Side-chain replacements in a minibinder against an archaeal ParB/Sulfiredoxin domain

A surface that mixes exposed aromatic and aliphatic groups with histidines and charged side chains poses a chemical problem: a binder must cover the nonpolar parts without stranding polar groups away from water. Such a site was presented to an 86-residue minibinder by a ParB/Sulfiredoxin domain-containing protein from unclassified Candidatus Bathyarchaeota. All structures and binding effects were computed rather than measured, and may be mistaken.

Target sequence: MCPDTSEGSDLTSSEVRVKLVDINELKGHERTDEVRLKALKDEIESDGILKKPIVVDEKTRVILDGHHRLEALRLLGCSKIPVNFVNYMSEKIGVKSMNKDLEITKPKVVEAALKGRPFPPKSTWHYITFSKIIRHISHIQRRVDIPLKDLKKRKPKPETQT

Starting binder: MSPEIIRKMEELSKLLDIAETLIQKQKDGEDTPEVQRALKRTMERATDVFNQLQELIEQNEEASPEIYAIVDRYNKAFEYWYYKNN

A model of the two together, with the target as the first chain:
Amino acid sequence: MCPDTSEGSDLTSSEVRVKLVDINELKGHERTDEVRLKALKDEIESDGILKKPIVVDEKTRVILDGHHRLEALRLLGCSKIPVNFVNYMSEKIGVKSMNKDLEITKPKVVEAALKGRPFPPKSTWHYITFSKIIRHISHIQRRVDIPLKDLKKRKPKPETQT
Amino acid sequence: MSPEIIRKMEELSKLLDIAETLIQKQKDGEDTPEVQRALKRTMERATDVFNQLQELIEQNEEASPEIYAIVDRYNKAFEYWYYKNN
């Protein structure tokens, strides 16, 4: 009898689950750029799907990556967004400033979001470290290809629609 | 260095050659829809290859100047592309 035969399978099944979350529960730390937002909105609308989830701190619900995707979905009439939740307090997650006039730290990112005073666009760069190799935090995102219709609230019955 | 890591580094290097050429075209004012689509396709593939390389490096606990150099090359190209697309 070999108790280890299923252990490898369990270890390989620890993928991050994607959850649909009400966009009004999430707090951004960075404003969007209008030109980039319009381009992304048009792309998502043309695709008819949202390809990848956004990254959000589980505890504070602060967005770490995906501000433009959230706003694009809002403009398209969506109320839900797929989320990869992370523990922002993890030592594997870091942030650096992309704006020389701003001191950026994790506490300041959370403060900016919770107090409704987001940084200018392109102020932060969030990264994750594995085996001493860094990469942008968006690398944890996997394709989900969720149809936009599944990100909207249930519609009224057809005969009541105008 | 394991043969699979070498193969992935070579694959990534070829993708980065293409990406860097396309990035230079955009910087030179040749930012056509065709260049944008080619860069997007190239960077998406490069990201897949980079993730596979990272997994191999982790499994083999490899560290070398060549690995850090191509990781830096990749991250610079990704940073440029990310700011134009997200």

In the starting model, binder helix 2 lay against target I133, R135 and H139, while helix 3 covered target W125 and H136 and reached D65. Each round was compared with the parent, the best design up to that point.

Round 1 combined F78Y and Y82L in helix 3, and the variant ranked far lower. Binder Y78 gained a hydrogen bond to target S138 but left W125. Leucine at binder position 82 still touched target H136, but gave up the tyrosine's hydrogen bond to D65 and its contact with W125. Losing both ring and hydroxyl was a plausible cost.

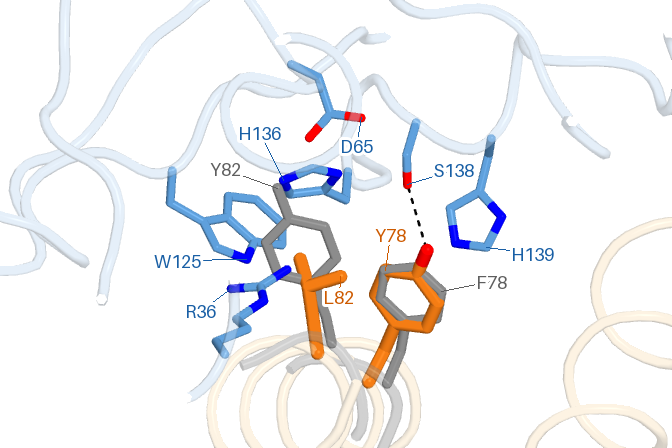
F78Y and Y82L near target D65, W125, H136 and S138, with old side chains gray, new ones orange and target residues blue. Throughout, dashed lines are the polar contacts of just the one model drawn; the discussion ignores those that don't recur across predictions.

In round 2, N75G with F78Y gave a large predicted loss. Binder N75 had hydrogen-bonded to the backbone of target I134, in a strand, and glycine has no side chain to do so. The variant could not be placed reliably on the target, leaving its contacts unknown.

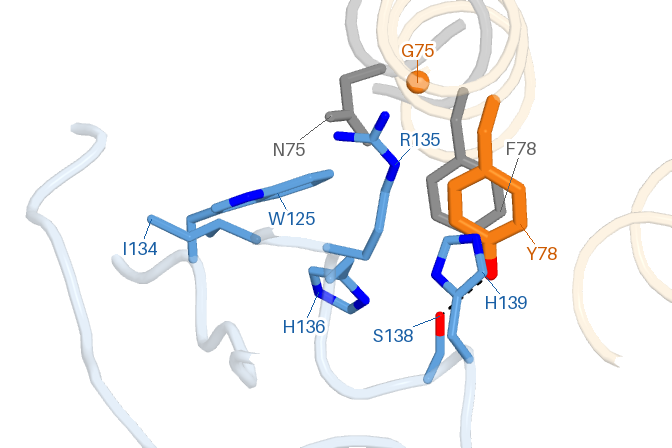
F78Y and N75G beside target W125, I134, H136 and S138.

Round 3 introduced T47D and F50E into helix 2 and was predicted to impair binding. Binder T47 had only grazed target H139, whereas D47 hydrogen-bonded to it and formed a salt bridge with target K52. Binder E50 paired with target R135 but lacked the phenylalanine's contact with H139. The new ion pairs may not have repaid the cost of stripping water from the carboxylates.

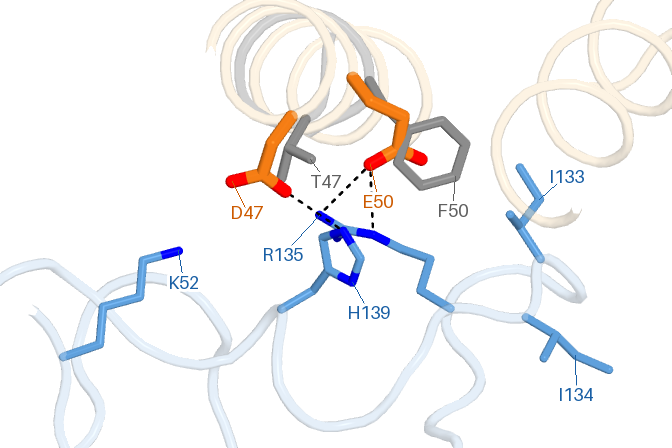
F50E and T47D with target K52, R135 and H139.

The round 4 variant, V71L with Y82R, was expected to be a weaker binder. Leucine met target I133 as valine had. Binder R82 stayed against target W125 and H136 and formed a salt bridge with D65, but also approached target R36 and R69, whose positive charges probably repelled it.

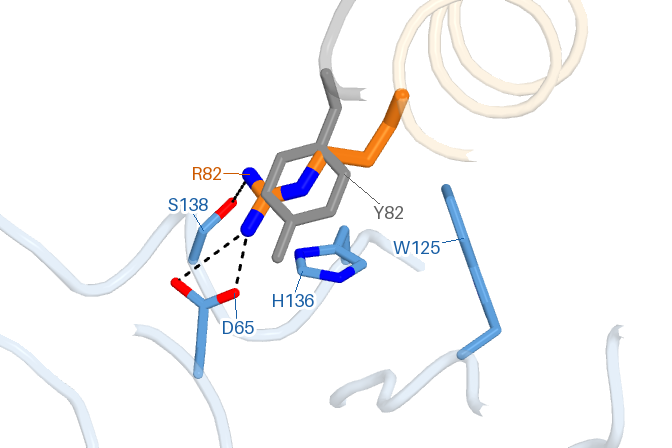
Y82R among target D65, W125, H136 and S138.

Round 5 tested F78Y alone, which left the ranking about unchanged. The added hydroxyl bonded to target S138, and binder Y82 gained contacts with target D65, R69 and S138, but both rings lost target W125. This apparently even trade suggested that Y82L and N75G had driven the earlier losses.

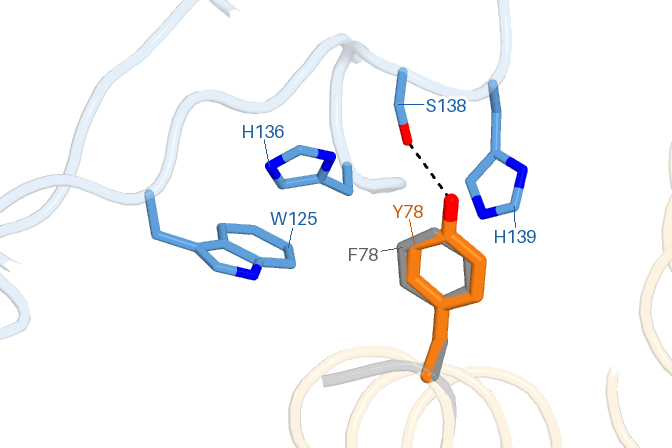
F78Y with target W125, H136, S138 and H139.

E58H, in round 6, made no appreciable difference to predicted binding. On binder helix 2, the glutamate had only brushed target F130 and S131, while histidine rested against the first and hydrogen-bonded to the second. Closer contact with this loop seemed to earn little.

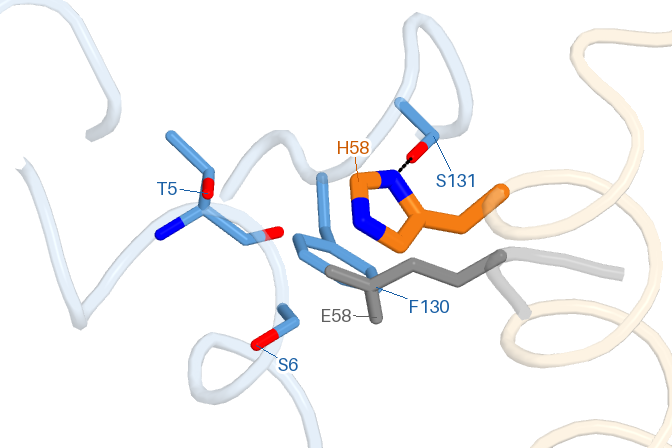
E58H near target F130 and S131.

Round 7 paired F50Y with N75S and was predicted to destabilize the complex severely. No dependable bound arrangement emerged. Serine may have been too short to replace the asparagine's bond to the target I134 backbone, or the added hydroxyl may have fitted poorly beside target R135. The starting design remained the parent.

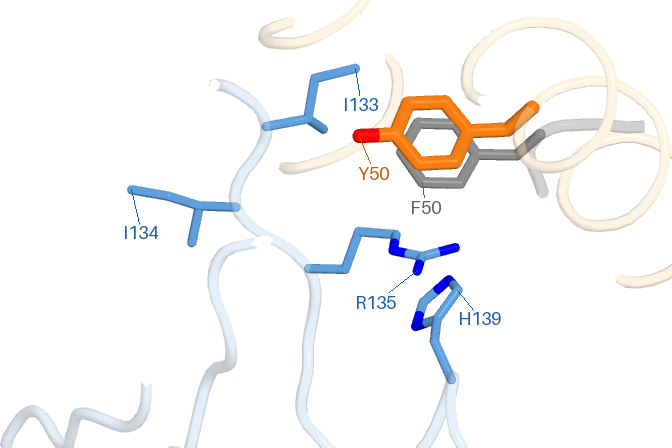
F50Y beside target I133, I134, R135 and H139.

In round 8, N60L with F78Y ranked higher, and both replacements were carried forward. Binder Y78 bonded to target S138, this time keeping contact with W125, while binder Y82 again exchanged target W125 for contacts with D65, R69 and S138. Since F78Y alone had been neutral, the gain appeared to require N60L. That binder loop position made no consistent target contact before or after, so its contacts did not explain the effect.

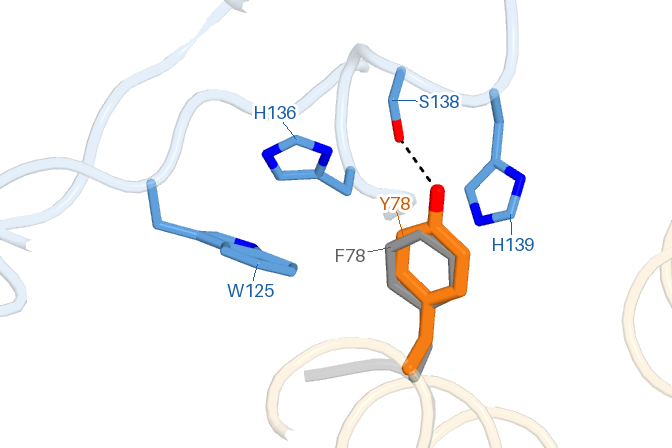
F78Y facing target W125, H136, S138 and H139.

Round 9 applied F50Y and Y78F to the new parent, with a large predicted loss. Binder F50 had lain against target I133 and R135; tyrosine instead hydrogen-bonded to the I134 backbone. Binder F78 could not bond to target S138, and the bonds from binder N51 to target R135 and binder Y82 to target R69 also disappeared. The neutral exchange in round 5 made F50Y the likelier cause, though it was not isolated.

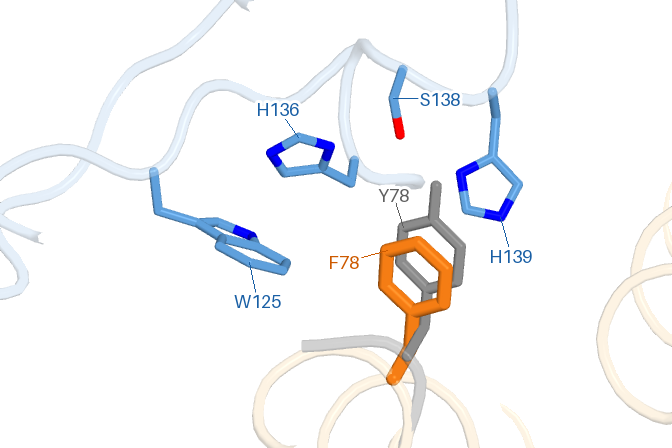
Y78F with target W125, H136, S138 and H139.

F50M, the only replacement in round 10, was predicted to improve binding and entered the parent. Methionine kept the contact with target R135 but not I133, and neighbouring binder N51 gained a hydrogen bond to target H139. A flexible nonpolar chain may have fitted along the arginine better than a rigid ring.

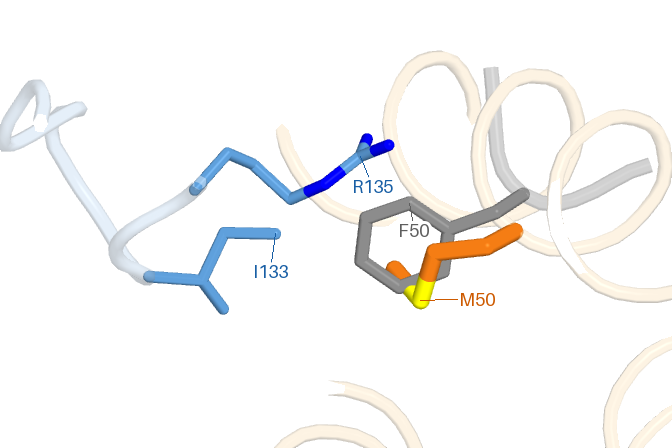
F50M next to target I133 and R135.

Round 11 placed E79K and Y83R in helix 3, and the variant was expected to be a much weaker binder. In the parent, E79 formed a salt bridge with target K96, and Y83 lay against target M98, K122 and W125 while bonding to the T124 backbone. The variant's position was too uncertain to assign contacts, but positive charges near the target lysines and the missing ring were both plausible penalties.

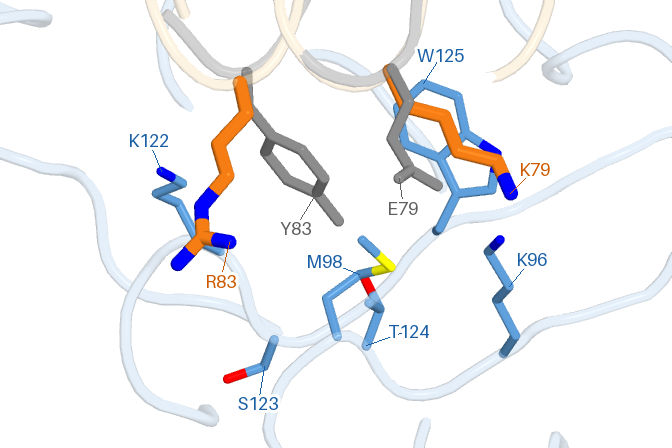
Y83R and E79K, with the variant laid onto the parent's pose, near target K96, M98, K122 and W125.

With M50Q and N75F, round 12 ranked far lower. No trustworthy complex was obtained. Glutamine made the binder side chain facing target R135 polar, and phenylalanine put a bulky ring where asparagine had bonded to the target I134 backbone. The result resembled those with glycine and serine at binder position 75, although each came with another replacement.

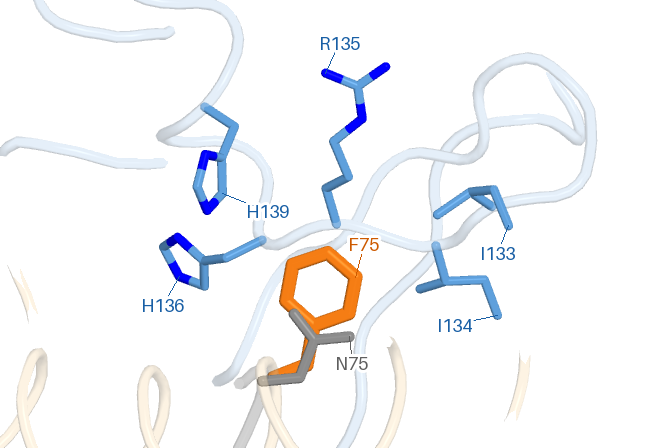
N75F beside target I133, I134, R135 and H136.

Round 13 brought Q54H and T79 in place of E79 (E79T), a predicted gain that became the parent. Binder H54 kept the glutamine's contacts with target F130 and I133 and its hydrogen bond to R135, and also rested against that arginine. Binder T79 gave up target K96 and M98 but hydrogen-bonded to W125. Binder Y82 and Y83 gained bonds to target Q141 and H136, respectively, while binder K40 and N51 lost their links to target E43 and H139. A closer local fit may have outweighed those losses, but neither replacement could be credited alone.

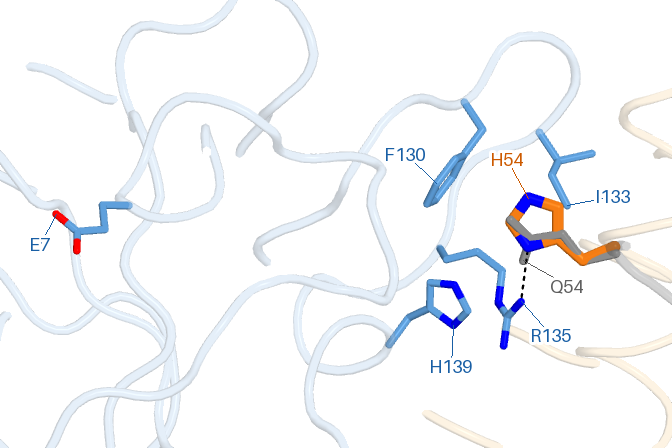
Q54H among target F130, I133 and R135.

In round 14, Y82Q and N85V were predicted to impair binding greatly. Binder Y82 had hydrogen-bonded to target D65, R69 and Q141 and lain against H136 and S138; glutamine held none of these, and binder Y83 also lost target H136. Binder N85 had only skimmed target L40 and valine made no lasting contact, so the missing tyrosine probably mattered more.

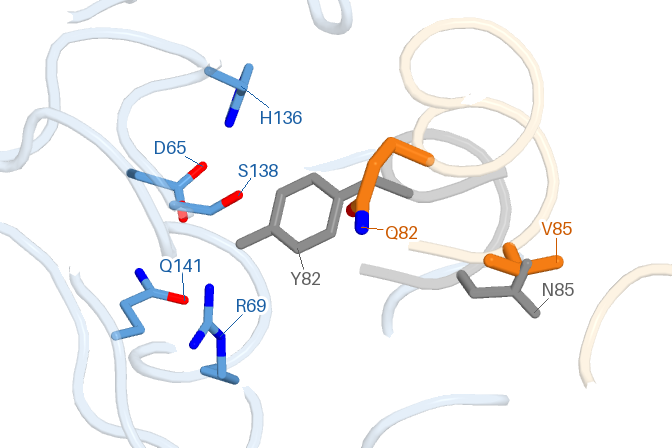
Y82Q and N85V with target D65, R69, H136 and Q141.

Round 15 combined E58F with T79Y and ranked far below the parent. Binder F58 exchanged a hydrogen bond to target S131 for contact with E7 and G8, near the target's N terminus. Binder Y79 touched target M98 and W125 but lacked the threonine's hydrogen bond, and binder Y82 and Y83 lost their bonds to target Q141 and H136. The larger rings may have disturbed this polar network.

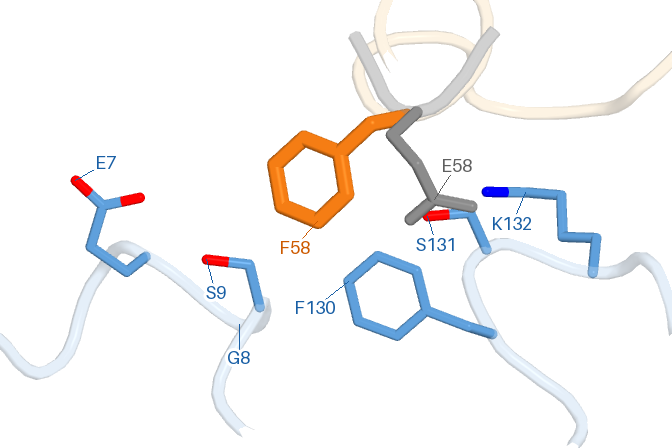
E58F near target E7, G8, F130 and S131.

The best design overall was that of round 13, carrying F50M, Q54H, N60L, F78Y and E79T. It ranked far higher than the start, and its interface was predicted with confidence.

Final binder: MSPEIIRKMEELSKLLDIAETLIQKQKDGEDTPEVQRALKRTMERATDVMNQLHELIEQLEEASPEIYAIVDRYNKAYTYWYYKNN

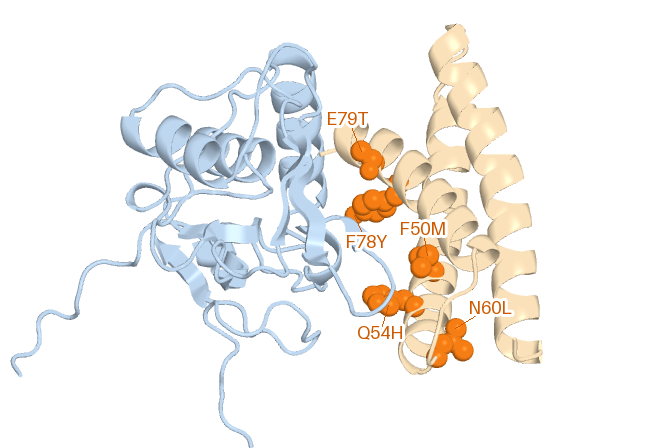
The final complex, with the target pale blue, the binder pale orange and side chains that differ from the start as orange spheres.

Taken together, the predictions favored a binder whose helix 3 combined aromatic contact with well-placed hydrogen bonds. Binder position 82 was best served by tyrosine, reaching target D65, R69 and H136, and position 75 by asparagine, bonding to the target I134 backbone. Binder T79 and Y83 suited the surface around target W125, while position 78 accepted phenylalanine or tyrosine. On helix 2, the predictions favored methionine at 50 and, alongside T79, histidine at 54, both against target R135; leucine at loop position 60 helped for unclear reasons. They disfavored, on evidence from paired replacements, positive charge at binder positions 79, 82 and 83, polar groups at 50, large rings at 58 and 79 together, and removal of N75 or Y82.